Interviewer: The target is a recombinase family protein from Streptomycetaceae, possibly a single domain of it. The site presents a chemical problem: a strand with exposed backbone and aromatic side chains lies between helices that mix greasy and charged residues. A binder has to satisfy the hydrogen-bonding groups while covering the nonpolar surface.

The target sequence is MTTRPLAFIYDRHATEDTTVLEMRLKACAKYVSAQGWGFGGWWVDKGDDALTDDRRPAFDILLHTLQATSADHPRVCLVHDFERLSRDDQARRIFTRRILLTGGWGETTRGETTKPGDNKRGLLTTPRAGA

The starting nanobody is QVQLVESGGGLVQAGGSLRLSCAASGLTFSDYPMGWFRQAPGKEREFVAAITWTGVTIYADSVKGRFTISRDNSKNTQYLQMNSLKPEDTAVYYCAAGKYGFGETSYFIDYWGQGTQVTVSS

Predicted complex (target, then binder):
């Protein structure tokens, strides 16, 4: 019997004003509920840790948690958008690959995924009205 | 040094209520997600509830609708209001906080309190 996926929510936030962070975390929570997924946790890199691609302690712990979670659970790193991983294309690909190496995958609140074969730009065939 | 100190546990009749408190020192709650776990004798610790530093809450299915997590940042304290208690809620309840994150699994929780006993009699 397949257990429901667990969502491990990631974000980063460099400033004192948390209005946008709160909006993104609420969107992630709404997405988890809509998918019927379980809650794996929140991880947020704040301040200076949000500004670099070289040191993301919350992201590193999230990845470790994905690896430590039983393989019987599908495991999802959920972000509002993939720029939460990095605004830099190369760094974003590295972060994405690190997620895949845990056995989990990345997903956005718009349903975009990093699963092999699923994350093609030209494959946005999912009905927007039914998503 | 971070310290989390729980209080408010005790013996209560089924159907009753208790309010647990967790006061922190060495850590500012407004900066960290936190929550509660519990452990019955012979069982692993299990997730009860969590609250983010922005106030978003999540509950285990077994307590949803009966327990409420909250916090008072001015007192550096979080609370667990437990209503409609059942004998199966009997456990040691632990306050917990994460330095970088907090989740349903206990593997990488950074800070733990000493625990407070809650006993629910029939």
């Amino acid at each position: 019997m397949t257990t429901r996926p667990l969502a491990f929510i990631y974000d980063r936030h460099a400033t004192e004003d948390t209005t946008v962070l709160e909006m993104r975390l609420k969107a992630c929570a709404k997405y988890v509920s809509a998918q019927g997924w379980g809650f794996g946790g929140w991880w947020v890199d704040k301040g200076d840790d949000a500004l670099t691609d070289d040191r993301r302690p919350a992201f590193d712990i999230l990845l470790h948690t994905l690896q430590a979670t039983s393989a019987d659970h599908p495991r999802v790193c959920l972000v509002h958008d993939f720029e939460r991983l990095s605004r830099d294309d190369q760094a974003r690909r590295i972060f994405t690959r690190r997620i895949l190496l845990t056995g989990g995958w990345g997903e956005t609140t718009r349903g975009e995924t990093t699963k092999p074969g699923d994350n093609k730009r030209g494959l946005l065939t999912t009905p927007r009205a039914g998503a | 040094q971070v310290q989390l100190v729980e209080s408010g546990g005790g013996l209560v009749q089924a159907g009753g209520s208790l309010r647990l408190s967790c006061a922190a020192s060495g850590l500012t709650f407004s900066d960290y997600p936190m929550g509660w776990f519990r452990q019955a004798p012979g069982k692993e610790r299990e997730f009860v509830a969590a609250i983010t530093w922005t106030g978003v809450t999540i509950y285990a299915d077994s307590v949803k609708g009966r327990f409420t997590i909250s916090r008072d940042n001015s007192k550096n304290t979080q609370y667990l209001q437990m209503n409609s208690l059942k004998p199966e809620d009997t456990a040691v309840y632990y306050c917990a906080a994460g330095k970088y994150g907090f989740g349903e699994t206990s593997y990488f929780i950074d800070y733990w309190g000493q625990g407070t006993q809650v006993t629910v009699s029939s």

Numbering runs sequentially along each chain, with no antibody scheme. How does the nanobody sit?

Designer: Its CDR3 pairs with the backbone of target G40, W42 and V44 and reaches the helix bearing target I61. CDR2 covers the side chain of target W42. All structures and binding changes here are computed predictions, not experimental observations.

Interviewer: With the starting design as incumbent, what does Y107V do in CDR3?

Designer: It ranks about the same. The tyrosine rests on target A68, while the shorter valine finds no lasting partner. Binder E104 also loses its backbone bond to target G40, and binder F108 leaves target I61. The ring seems dispensable, but the incumbent stays.

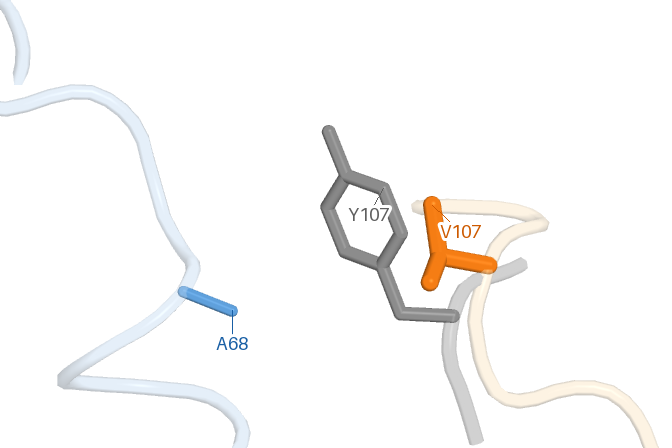
Y107V beside target A68, with the old side chain gray, the new one orange and target residues blue. The close-ups each come from a single predicted structure, whose polar contacts are dashed; only those that persist from model to model count as bonds in the text.

Interviewer: What about F102Q, G103L and F108T together?

Designer: The predicted effect is neutral, so none is kept. The backbone bond from binder 102 shifts from target W42 to G41, L103 meets target F8, G40 and W43, and T108 retains only target T65. Binder Y100 loses its bond to target V44. The loop appears to rearrange, trading old contacts for new.

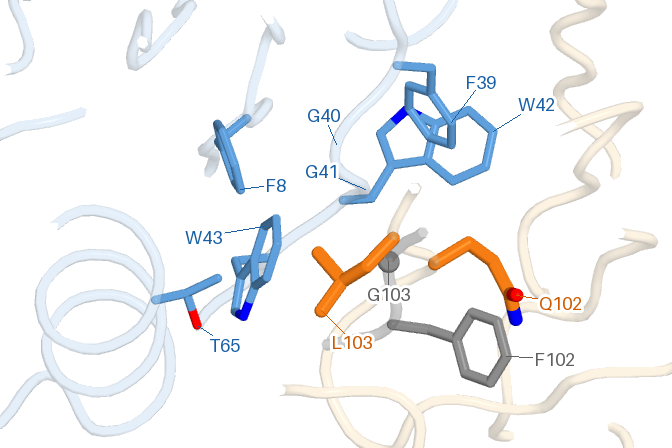
F102Q and G103L near target F8, G41, W42 and W43.

Interviewer: And T52N, in CDR2?

Designer: That ranks higher and becomes the incumbent. Both threonine and asparagine lie against target W42, so the contacts don't explain the gain. A flat amide may fit beside the indole better than a branched side chain does.

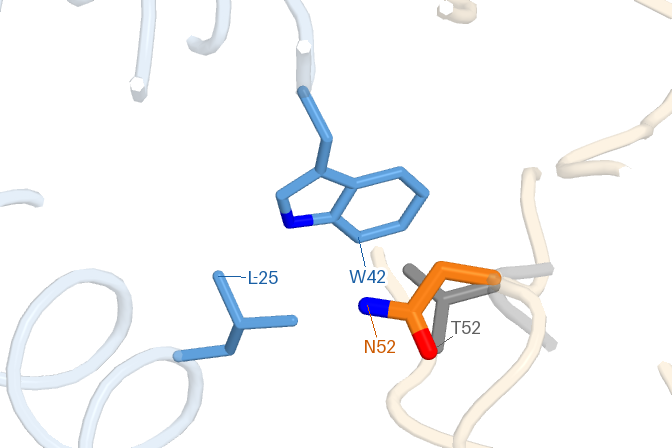
T52N with target L25 and W42.

Interviewer: On that background, how do A50L, G103E and E104F fare?

Designer: They rank far lower. In the incumbent, A50 touches target W42, G103 skims the strand, and E104 bonds to the backbone of target G40. The variant has no reliable predicted placement, and I can't apportion blame among the substitutions.

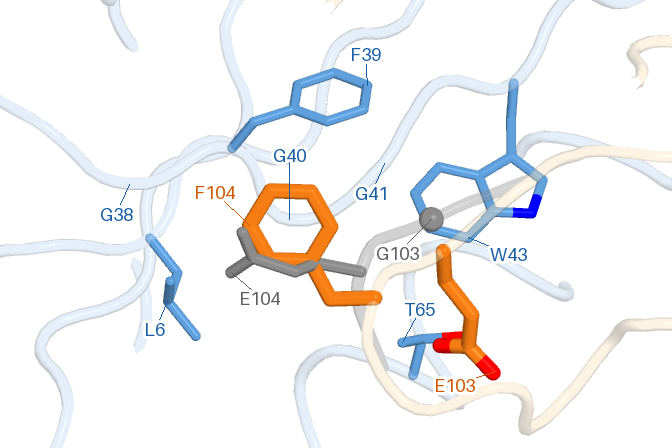
E104F and G103E around target F39, G40 and W43.

Interviewer: What happens with A50Y alone?

Designer: The predicted effect is strongly negative, and again the nanobody can't be placed with confidence. Alanine puts just a methyl group against target W42. I infer that there is little room there for anything bigger.

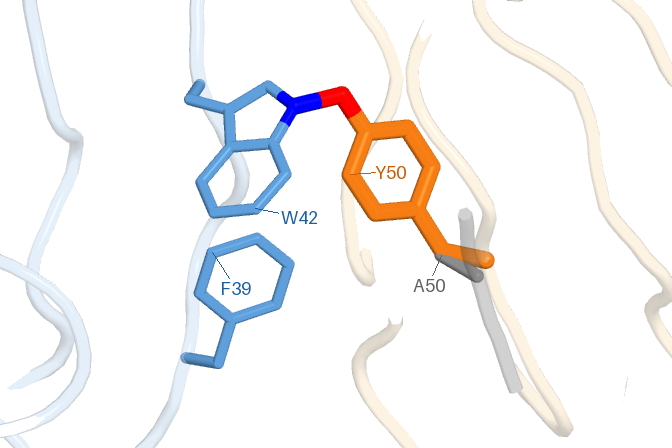
A50Y next to target F39 and W42.

Interviewer: Take I51W, V56K and I58Y, all in CDR2.

Designer: That design ranks far lower. Binder 51 still only grazes target W42, and Y58 covers target F39 and W42 as isoleucine does. Valine's contact with target K26 disappears, with K56 merely brushing A29 and W42. Lysine near lysine could be repulsive, though the added aromatic bulk could also matter.

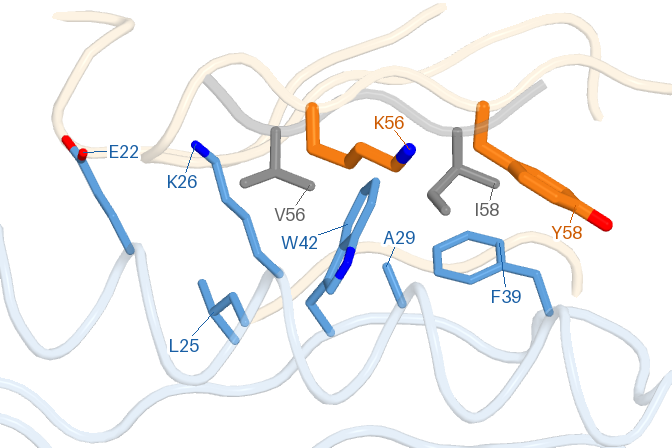
I58Y and V56K among target K26, A29, F39 and W42.

Interviewer: What does G103Q do by itself?

Designer: It ranks far lower. Glycine lightly touches target F39 through G41 and W43, whereas glutamine presses on W43. Binder P33 gains contact with target W42, and binder E104 a hydrogen bond to target F39. Added contacts evidently don't guarantee a better prediction.

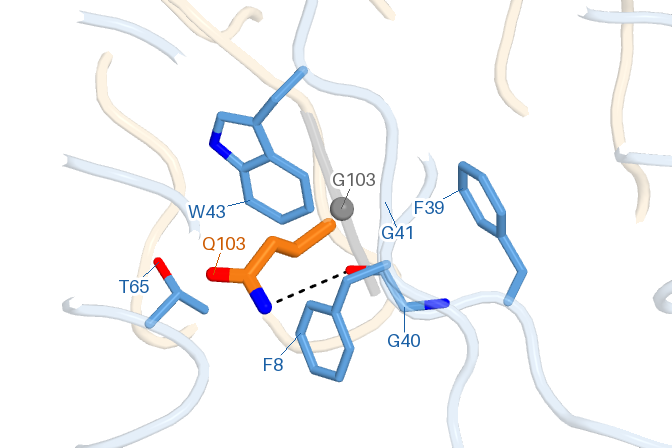
G103Q with target F39, G40, G41 and W43.

Interviewer: And the smaller step, G103A?

Designer: The effect is negative, though less severe. The new methyl also meets target W43. Glycine may let the loop hug the strand in a way that side chains hinder. Leucine is tolerated here earlier, but alongside other substitutions and with shifted backbone pairing.

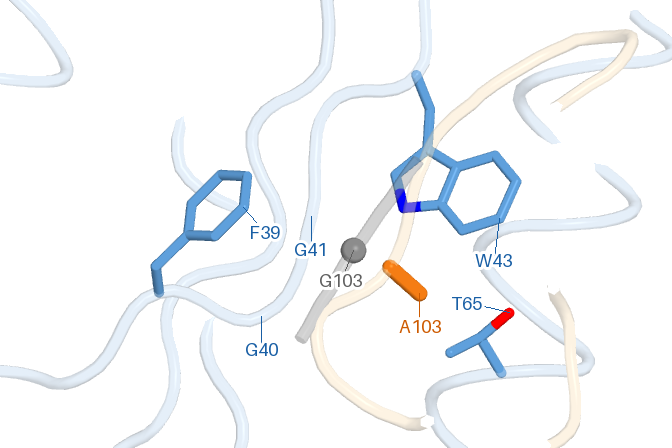
G103A near target G40, G41 and W43.

Interviewer: How about A50V, N52Y and G101L?

Designer: Together they rank far lower, with no trustworthy arrangement of the complex. All enlarge residues near target W42: A50 and N52 lie on it, and G101 skims it and W43. Crowding is plausible, but no single cause is isolated.

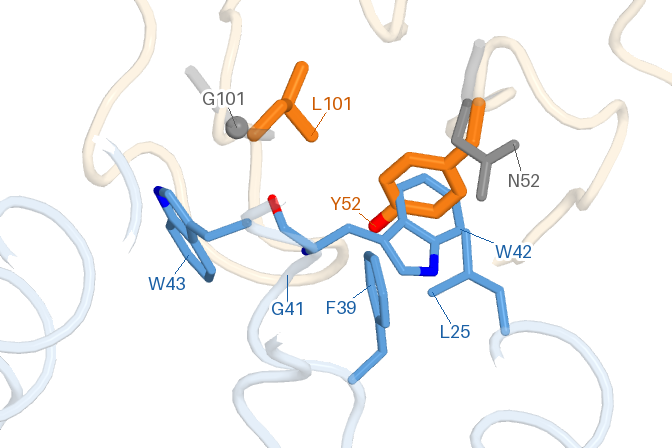
N52Y and G101L, laid onto the earlier design's pose, near target W42 and W43.

Interviewer: What comes of I58N, F102Y and G103K?

Designer: A large negative effect, with the docking left uncertain. The incumbent's I58 covers target F39 and W42, and its F102 pairs with that tryptophan's backbone. Losing G103 is a reasonable suspect given the single substitutions there, but the others may contribute.

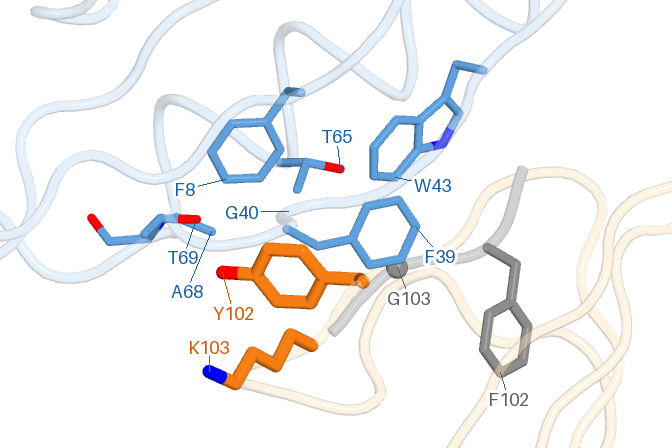
F102Y and G103K, laid onto the earlier design's pose, near target F39, W43 and T65.

Interviewer: Consider V56K, Y100W and T105Q.

Designer: This ranks far lower and yields no dependable pose. Beforehand, V56 touches target K26, Y100 lies across target P57, A58 and I61, and T105 has no stable partner. V56K recurs in a poor design, but never appears alone.

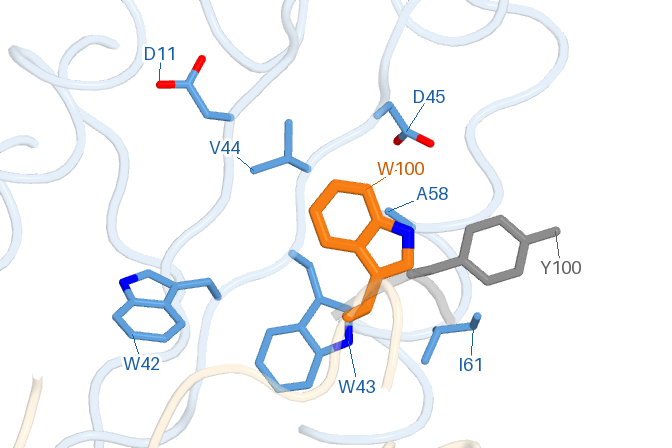
Y100W, laid onto the earlier design's pose, near target V44, A58 and I61.

Interviewer: What about D31N, G98Q and E104V?

Designer: The predicted effect is positive, and all three enter the incumbent. In CDR1, N31 gives up the backbone hydrogen bond to target K46. Q98 lightly reaches target W43 and I61, where glycine has no steady contact. V104 keeps the backbone bond to target G40 and lies against both F39 and G40. Valine favors extended backbone and removes a charge beside an aromatic ring, which might help, but the credit belongs to the group.

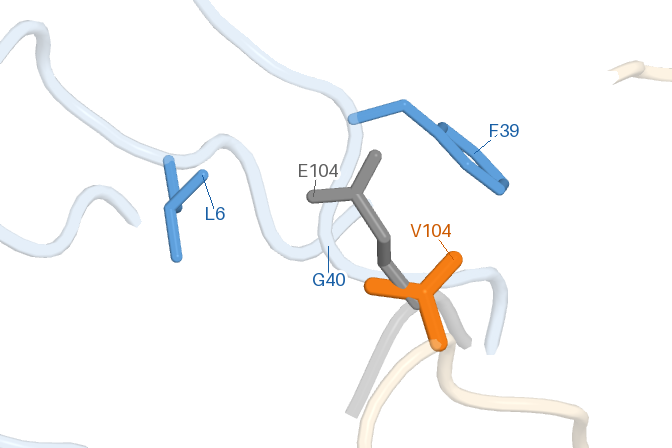
E104V with target L6, F39 and G40.

Interviewer: From there, how do N52S, T54I and F102Y do?

Designer: They rank far lower. S52 stays on target W42, and Y102 keeps its backbone bond to that residue. I54 extends threonine's contacts with target L21 and E22 to include T18 and L25. The interface looks fuller, so the contacts leave the drop unexplained.

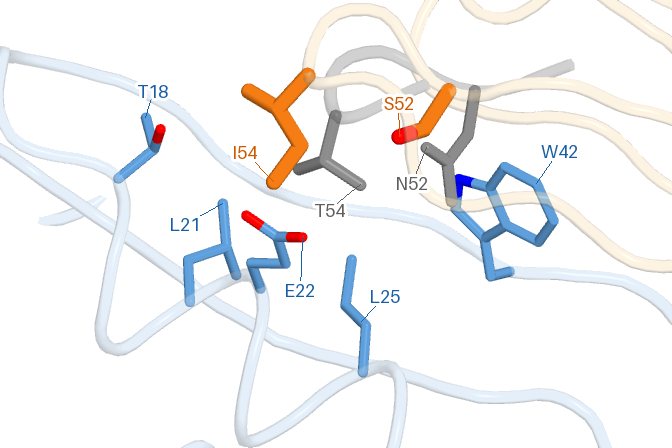
T54I and N52S near target T18, L21, E22, L25 and W42.

Interviewer: And I58Q alone?

Designer: It ranks higher and is carried forward. Glutamine lies on target F39 and W42, as isoleucine does, and binder F47 in the framework now reaches F39. Perhaps an unbranched chain lets these surfaces settle together while its amide stays near water.

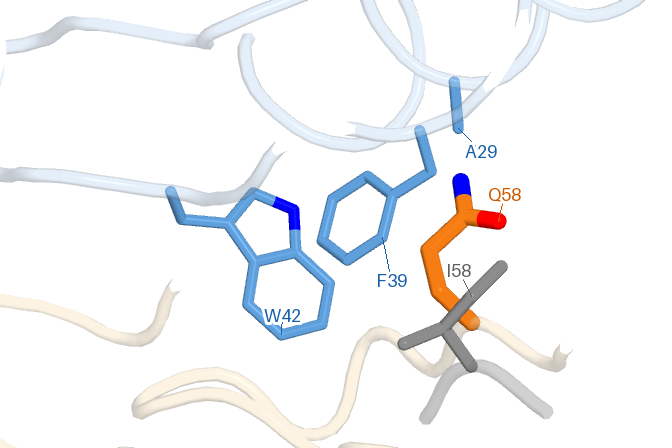
I58Q beside target A29, F39 and W42.

Interviewer: What is the effect of V56I, G101K and G103S?

Designer: Negative. I56 adds target L25 to its K26 contact, and K101 and S103 both press on target W43, with the lysine also reaching I61. Meanwhile binder W53 gains target L21 but loses W42, W43 and K46. Filling the glycine positions may displace it, although that is an inference from a combined change.

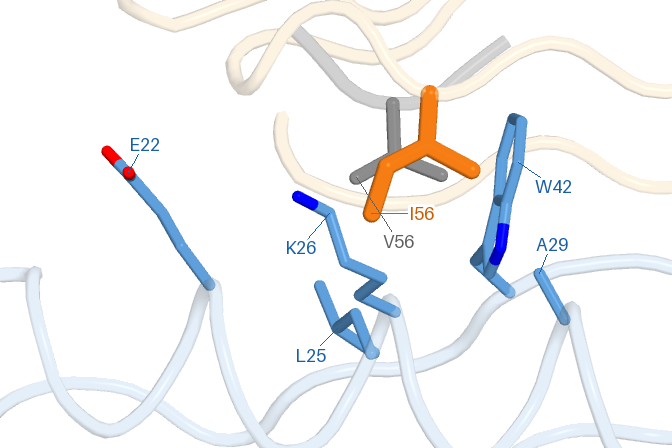
V56I with target L25, K26 and W42.

Interviewer: How does a design with Q58A, Y100D and V104S compare?

Designer: It ranks level with the incumbent, which stays. A58 of the binder still touches target F39 and W42. D100 loses target P57 and I61 but keeps A58 and the backbone bond to V44. S104 preserves valine's contacts and adds a hydrogen bond to the backbone of target F39. Backbone pairing may matter more here than side-chain size.

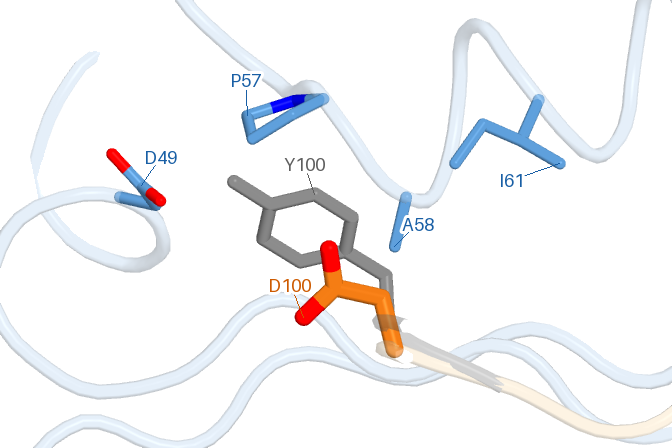
Y100D near target D49, P57, A58 and I61.

Interviewer: What if Q58A and Y100D come with N52M?

Designer: The ranking is essentially unchanged, and nothing is adopted. Binder 58 keeps its partners, and M52 reaches target L25 as well as W42, while binder W53 trades target W42 and W43 for L21. D100 loses the tyrosine's helix contacts but still bonds to target V44. Gains and losses could be cancelling.

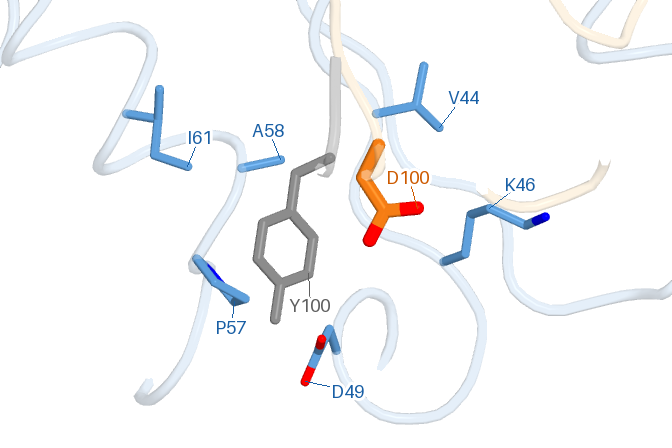
Y100D among target V44, K46, D49, A58 and I61.

Interviewer: And V104L?

Designer: It ranks lower. Leucine has the same contacts with target F39 and G40, including the backbone bond, so they don't reveal why. It may fit less well than valine, but simple greasiness doesn't appear to be what this position rewards.

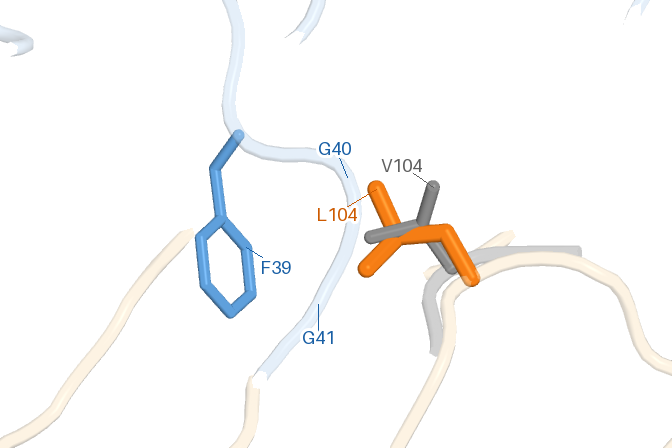
V104L alongside target F39, G40 and G41.

Interviewer: Which design is best overall?

Designer: The one carrying D31N, T52N, I58Q, G98Q and E104V. It ranks far higher than the start, and its interface is predicted with confidence.

Its sequence is QVQLVESGGGLVQAGGSLRLSCAASGLTFSNYPMGWFRQAPGKEREFVAAINWTGVTQYADSVKGRFTISRDNSKNTQYLQMNSLKPEDTAVYYCAAQKYGFGVTSYFIDYWGQGTQVTVSS

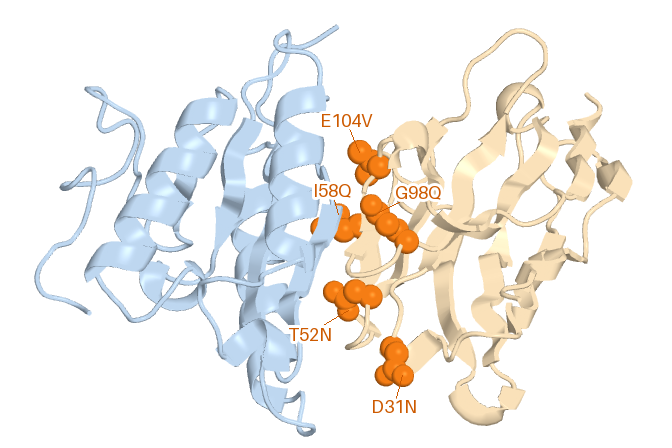
The whole final complex, with the target pale blue, the binder pale orange and side chains that differ from the start as orange spheres.

Interviewer: So what does this target want from a binder?

Designer: The predictions favor a CDR3 that pairs with the exposed strand, through binder 100, 102 and 104 to target V44, W42 and G40. Those bonds use backbone, and the side chains have some latitude: aspartate at 100 and serine at 104 are tolerated in combination, although valine beats leucine at 104. Glycine is favored at 103, and designs that replace G101 also rank lower, always with other substitutions present.

Around target W42 and F39, the predictions favor a small alanine at binder 50, asparagine over threonine at 52, and glutamine over isoleucine at 58, supported by the aromatic F47 and W53. At the edges, binder T54 and V56 meet the helix bearing target L21 and K26, F108 lies on target H64, T65 and A68, and D61 forms a salt bridge with target R4.

They argue against bulk at binder 50, against adding a side chain at 103 on its own and, more tentatively, against lysine at 56. Extra contact is no benefit in itself: the favored designs preserve the strand pairing and cover target W42 without crowding it.